Mutating a minibinder against a bacterial VOC family protein

The target is a bacterial VOC family protein: MTCRRCYHEPVPSRPRHLGLRHVALHVRAFDATRRFYVDLLGFRVEWEPDGDNVYLTSGADNLALHRAPSDAAARETALDHVGILVREADDVDAWAAYLRAQGVALHGEPRTHRDGARSFYIDDPDGNRVQIIHHPPISGR

The starting minibinder is: QRKLTLPELEAKAERLQAEARRLKKLEKETKSGKLKRRYRRARKRVDKQVAKTEDQVGESRNSKVFAKLDQ

This is the structural model for those sequences.
Amino acid sequence: MTCRRCYHEPVPSRPRHLGLRHVALHVRAFDATRRFYVDLLGFRVEWEPDGDNVYLTSGADNLALHRAPSDAAARETALDHVGILVREADDVDAWAAYLRAQGVALHGEPRTHRDGARSFYIDDPDGNRVQIIHHPPISGR
Amino acid sequence: QRKLTLPELEAKAERLQAEARRLKKLEKETKSGKLKRRYRRARKRVDKQVAKTEDQVGESRNSKVFAKLDQ
Repeated sequence: MTCRRCYHEPVPSRPRHLGLRHVALHVRAFDATRRFYVDLLGFRVEWEPDGDNVYLTSGADNLALHRAPSDAAARETALDHVGILVREADDVDAWAAYLRAQGVALHGEPRTHRDGARSFYIDDPDGNRVQIIHHPPISGR
Repeated sequence: QRKLTLPELEAKAERLQAEARRLKKLEKETKSGKLKRRYRRARKRVDKQVAKTEDQVGESRNSKVFAKLDQ
């Protein structure tokens, strides 16, 4: 009787990647959310094929906004927040001052954590939590 | 006044979303090709109303911020 499995198929090597640089959000208030990221936060439009879809970037990232399906039920999301990195800790304070001047409610004051990171939170028009953060391990990169 | 308040817009959006769900279910469950197309067309009309109403909700919720940006 022949051995059915006397050999092993090779396991592929783990491929490389460039990290988490792309996020896509379903948003109900598409126009308001687009204005928030483009006009308020300064993202650039990379591609906007129609009135329901836009792809934004700040240089090394891609944030996609897609109009939520009309039949989407309200649901809890597993996503707690997305972070927008700034170069220096003082940039966090500058962003907080700017956003306050524009009438945006902040979730608390900017805080510096034990690891040296400085950050605060806001909500976008669709209720997505956004963190403005200086994170020493990666903000200079 | 013709302009809806934010709570009225939110309630309208909820009603339209429920209608969209109902029509999508009817489209999925209907075996007649003719009726299926009728439900699809009706759903697409409601989809446009949902999009418009949700954009009005967003504008109303964020009116102070956007007014400052428009200065």

All structures and binding outcomes here are predictions, with no laboratory measurement behind them.

The first mutant, K68→R in binder helix 3, leaves predicted binding about the same. Like lysine, arginine hydrogen-bonds to the backbone of target A101 and lies against Q102, although it loses the contact with G103. The starting design remains the reference, the best design so far, on which each new mutant is built.

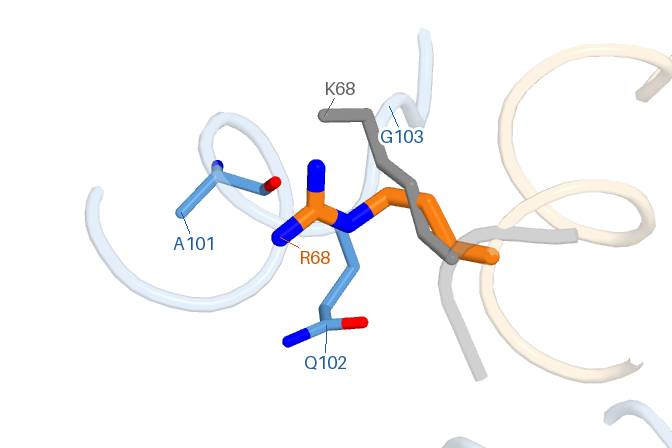
K68→R is shown with the old side chain in gray, the new one in orange, and target A101, Q102 and G103 in blue. The close-ups each come from a single predicted structure, whose polar contacts are dashed; the discussion ignores those that don't recur across predictions.

D47→E, in helix 2, is predicted to strengthen binding. The longer acid still touches target S70 but gives up its hydrogen bond there. Elsewhere, binder R21 gains a hydrogen bond to the backbone of target D71 and binder D55 meets target A29, while binder A20 and K68 each lose an interaction. The benefit may therefore be indirect. This mutant becomes the reference.

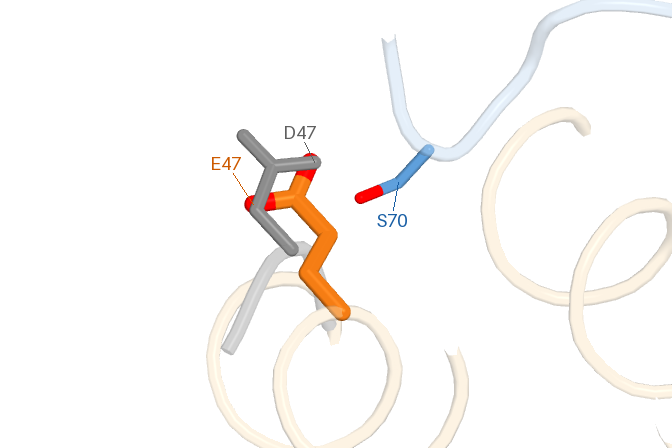
D47→E is shown beside target S70.

N62→F, in the loop before helix 3, ranks about level with the reference. Asparagine touches target P125, and the ring extends to F36 and D124 as well. Other contacts come and go, with binder R21 and D55 losing hydrogen bonds to the target backbone, which may offset the added packing. The mutation is set aside.

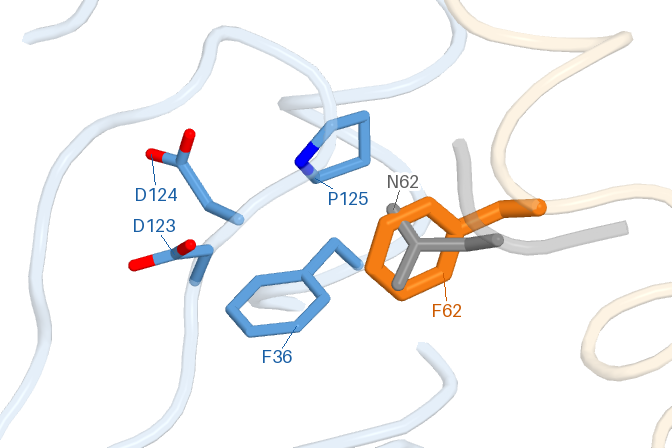
N62→F is shown with target F36, D123, D124 and P125.

Q17→D, in helix 1, gives a poorer predicted binder. Glutamine only grazes the target, whereas aspartate forms a salt bridge with target R28. However, binder R21 loses its hydrogen bond to target D71, and binder V50 leaves target S70. The new charge pair apparently does not repay these losses.

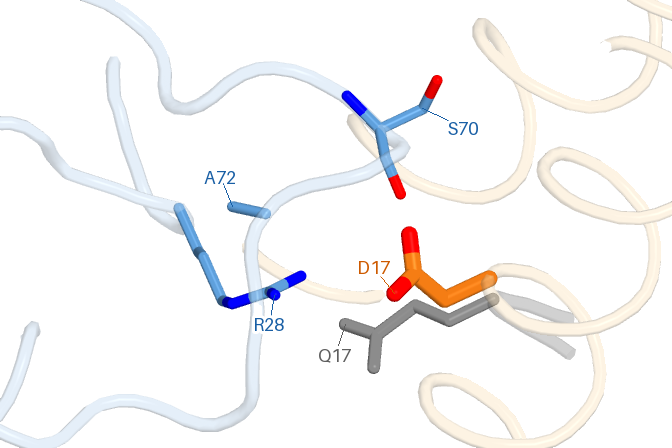
Q17→D is shown with target R28, S70 and A72.

D55→M, in helix 2, is predicted to weaken binding greatly. Aspartate hydrogen-bonds to the backbone of target F30, D31 and A32, at the start of a helix, where exposed amide groups typically welcome a carboxylate. Methionine cannot cap a helix this way, which may be why the mutant has no reliably modelled placement on the target.

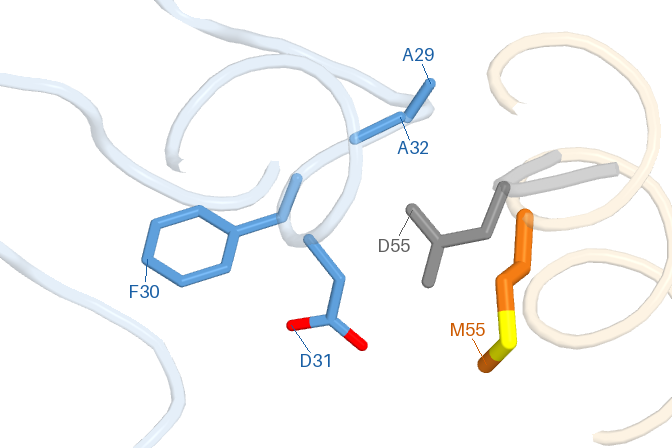
D55→M is shown with target A29, F30, D31 and A32.

E59→Q, also in helix 2, makes little difference to predicted binding. Glutamate merely brushes target A32 and R35, and glutamine brushes only A32, so the charge seems to contribute little here.

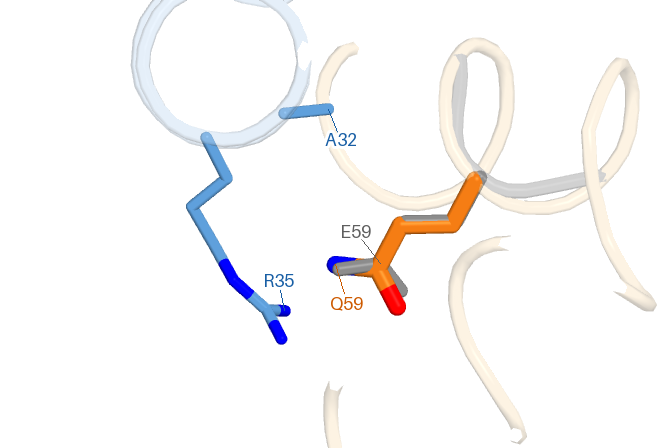
E59→Q is shown near target A32 and R35.

Reversing that charge with E59→K also leaves the ranking essentially unchanged. Lysine brings a positive charge close to target R35, while binder L69 gains a backbone hydrogen bond to the same arginine. The effects may be small or may cancel. Neither mutation at position 59 is kept.

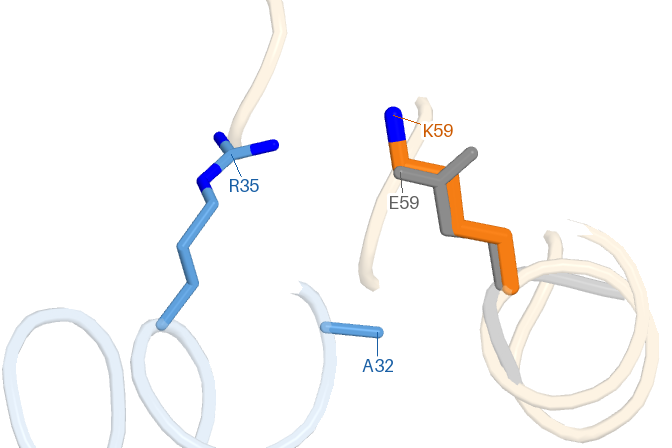
E59→K is shown near target A32 and R35.

The mutant A51→D + V65→F + L69→E ranks far worse. In helix 2, D51 contacts target R67, which alanine scarcely reached, and hydrogen-bonds to S70. In helix 3, F65 retains target L40 but exchanges valine's packing on G103 and V104 for a backbone hydrogen bond with Q102. Binder E69 forms a salt bridge with target R35, yet places a negative charge beside target D39, where leucine rested. That repulsion is a plausible cost, but the effects of the three mutations cannot be separated.

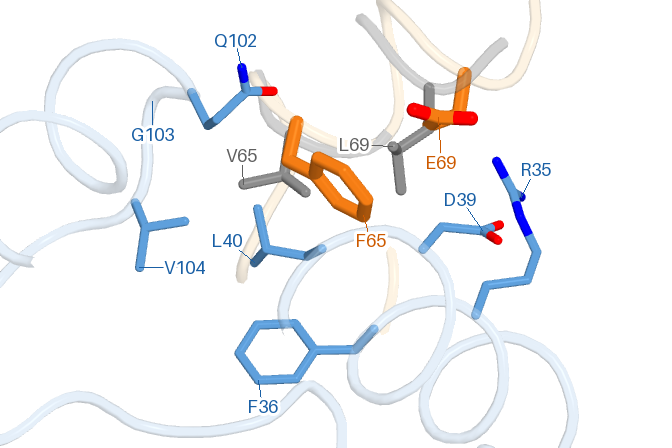
V65→F + L69→E is shown with target R35, F36, D39, L40, Q102, G103 and V104.

Back in the loop, N62→L is predicted to diminish binding. Leucine keeps target P125 and adds F36, but does not reach D124 as phenylalanine did. Binder R21 and D55 lose the same hydrogen bonds as with phenylalanine, so leucine may pay a similar price for less packing.

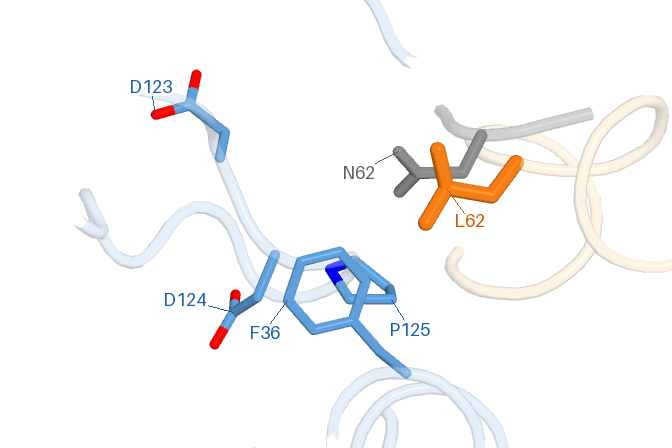
N62→L is shown with target F36, D123, D124 and P125.

With D70→I, near the end of helix 3, the design is predicted to bind more weakly. Aspartate forms a salt bridge with target R35, which isoleucine hardly touches. Binder E59 pairs with that arginine instead, but seemingly does not make up the loss.

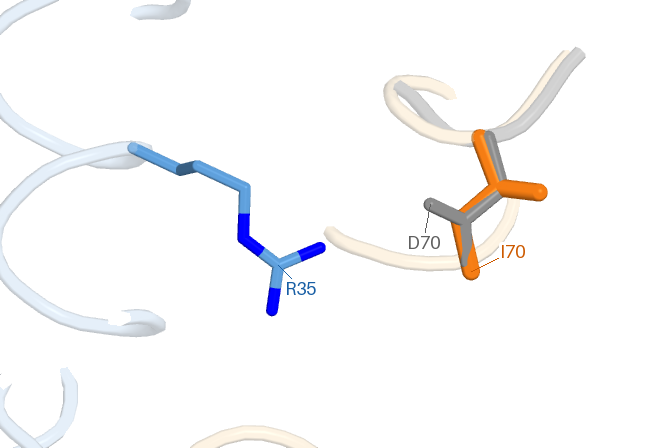
D70→I is shown beside target R35.

K24→L, in helix 1, makes a much poorer predicted binder. The salt bridge from lysine to target D71 disappears, and leucine finds no lasting contact. Hydrogen bonds also shift elsewhere, including the loss of the one from binder R21 to target D71. The charge pair probably helps hold this helix in place.

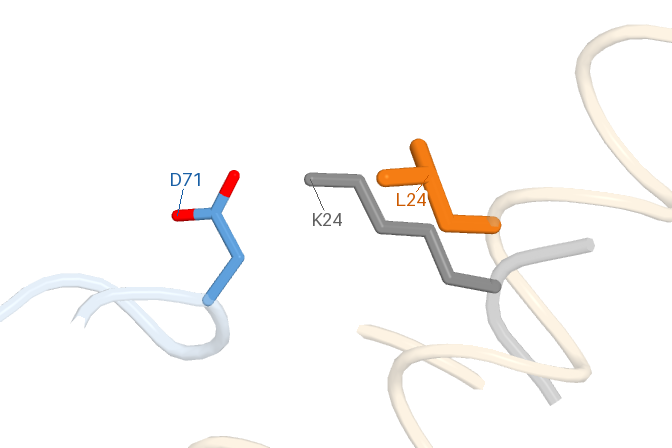
K24→L is shown beside target D71.

E14→A + A20→V + S63→P is predicted to boost binding. Binder positions 14, in helix 1, and 63, in helix 3, have no persistent target contact before or after. At position 20 in helix 1, valine packs against target S70 and D71, where alanine made no steady contact. Binder K24 also settles against target D71, and binder L69 gains a backbone hydrogen bond to target R35. Filling a gap with valine is an attractive explanation, though the other mutations could contribute through the binder's shape. All three join D47→E in the reference.

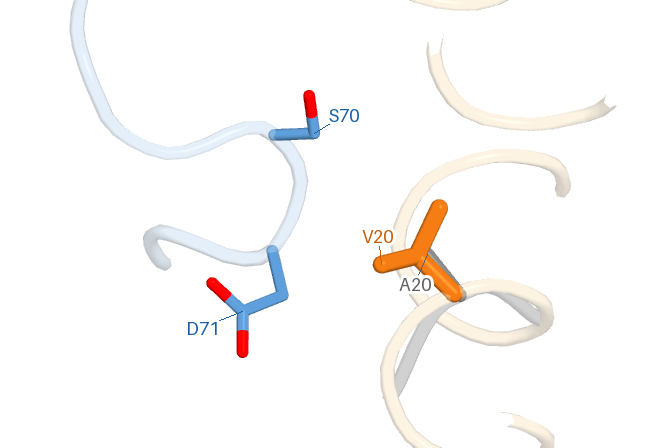
A20→V is shown with target S70 and D71.

N62→F, made again on this new reference, is predicted to bind more tightly. Asparagine now only skims the target, while the ring lies against target F36, V104, D124 and P125, a largely nonpolar patch suited to an aromatic group. Contacts along binder helix 3 rearrange, but this time binder R21 and D55 keep their hydrogen bonds. That may explain why a previously neutral mutation helps in a different background. It is carried forward.

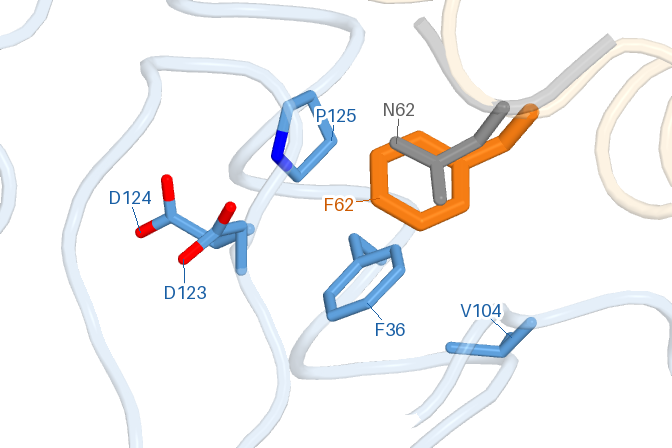
N62→F is shown with target F36, V104, D123, D124 and P125.

D55→L ranks far below the reference. Leucine is close to aspartate in shape, but its side chain cannot hydrogen-bond to the backbone of target F30, D31 and A32. As with methionine, no dependable bound arrangement emerges, suggesting that filling the space is not enough.

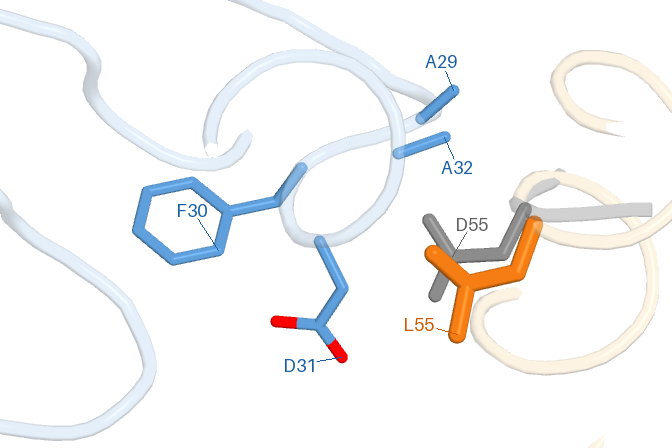
D55→L is laid onto the earlier design's pose, with target A29, F30, D31 and A32.

D55→K is predicted to weaken binding. Lysine still touches target D31 and removes the like-charge pairing there, but loses the backbone hydrogen bonds and the contact with A29. Its positive charge near D31 may explain why it suffers less than the nonpolar replacements. All three results point to the value of aspartate's hydrogen bonds.

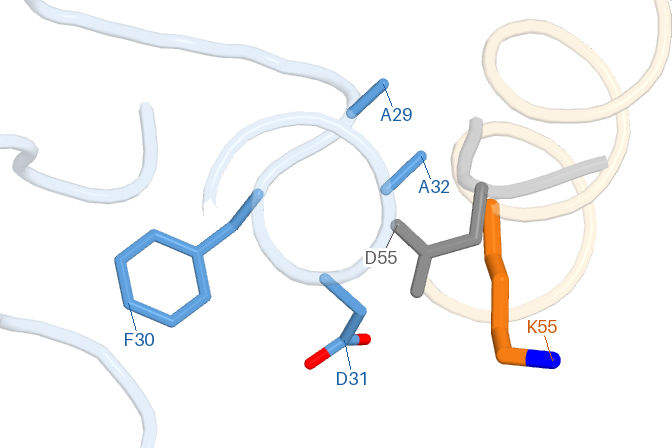
D55→K is shown with target A29, F30, D31 and A32.

L69→D, in helix 3, is a poorer predicted binder. Leucine rests on target R35 and D39 and makes a backbone hydrogen bond to R35. Aspartate replaces these with a salt bridge to R35, while binder D70 loses its own. The mutant thus appears to sacrifice packing merely to move a charge pair.

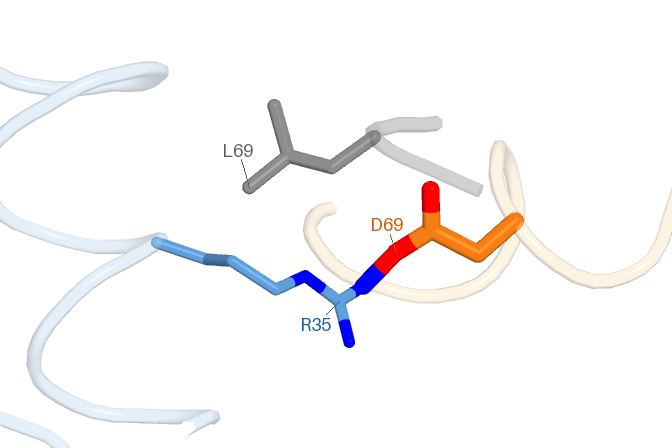
L69→D is shown beside target R35, with the old binder laid onto the new pose.

The best design carries E14→A + A20→V + D47→E + N62→F + S63→P. It ranks far better than the start and has a confidently predicted interface.

Its sequence is: QRKLTLPELEAKAARLQAEVRRLKKLEKETKSGKLKRRYRRARKRVEKQVAKTEDQVGESRFPKVFAKLDQ

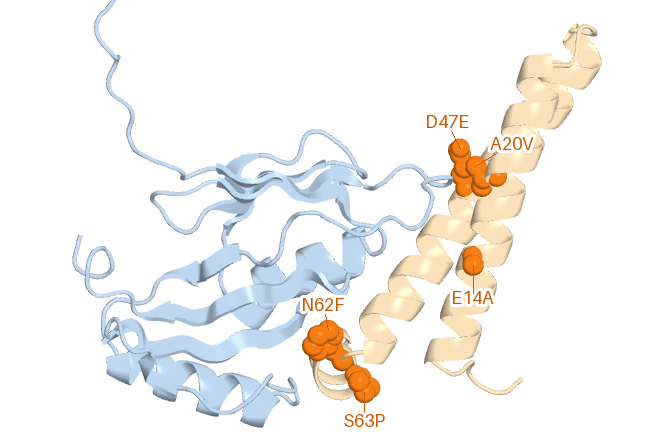
The final complex is shown with the target in pale blue, the binder in pale orange, and side chains that differ from the start as orange spheres.

Against this target, the predictions most strongly favor keeping two polar anchors: aspartate at binder position 55, bonded to the backbone of target F30 through A32, and lysine at position 24, paired with target D71. They also favor an acid at binder position 70 for target R35, with leucine beside it at 69. Around target S70 and D71, the preferred design uses binder E47 and V20, although valine's contribution is never isolated. Binder position 62 benefits from an aromatic ring against target F36, V104 and P125, apparently provided that hydrogen bonds elsewhere survive. Binder positions 59 and 68 tolerate the polar replacements tried.

The predictions argue against nonpolar side chains at binder positions 24, 55 and 70, lysine at 55, and leucine at 62. They also discourage aspartate at 17 or 69, where a new salt bridge comes at the expense of existing contacts.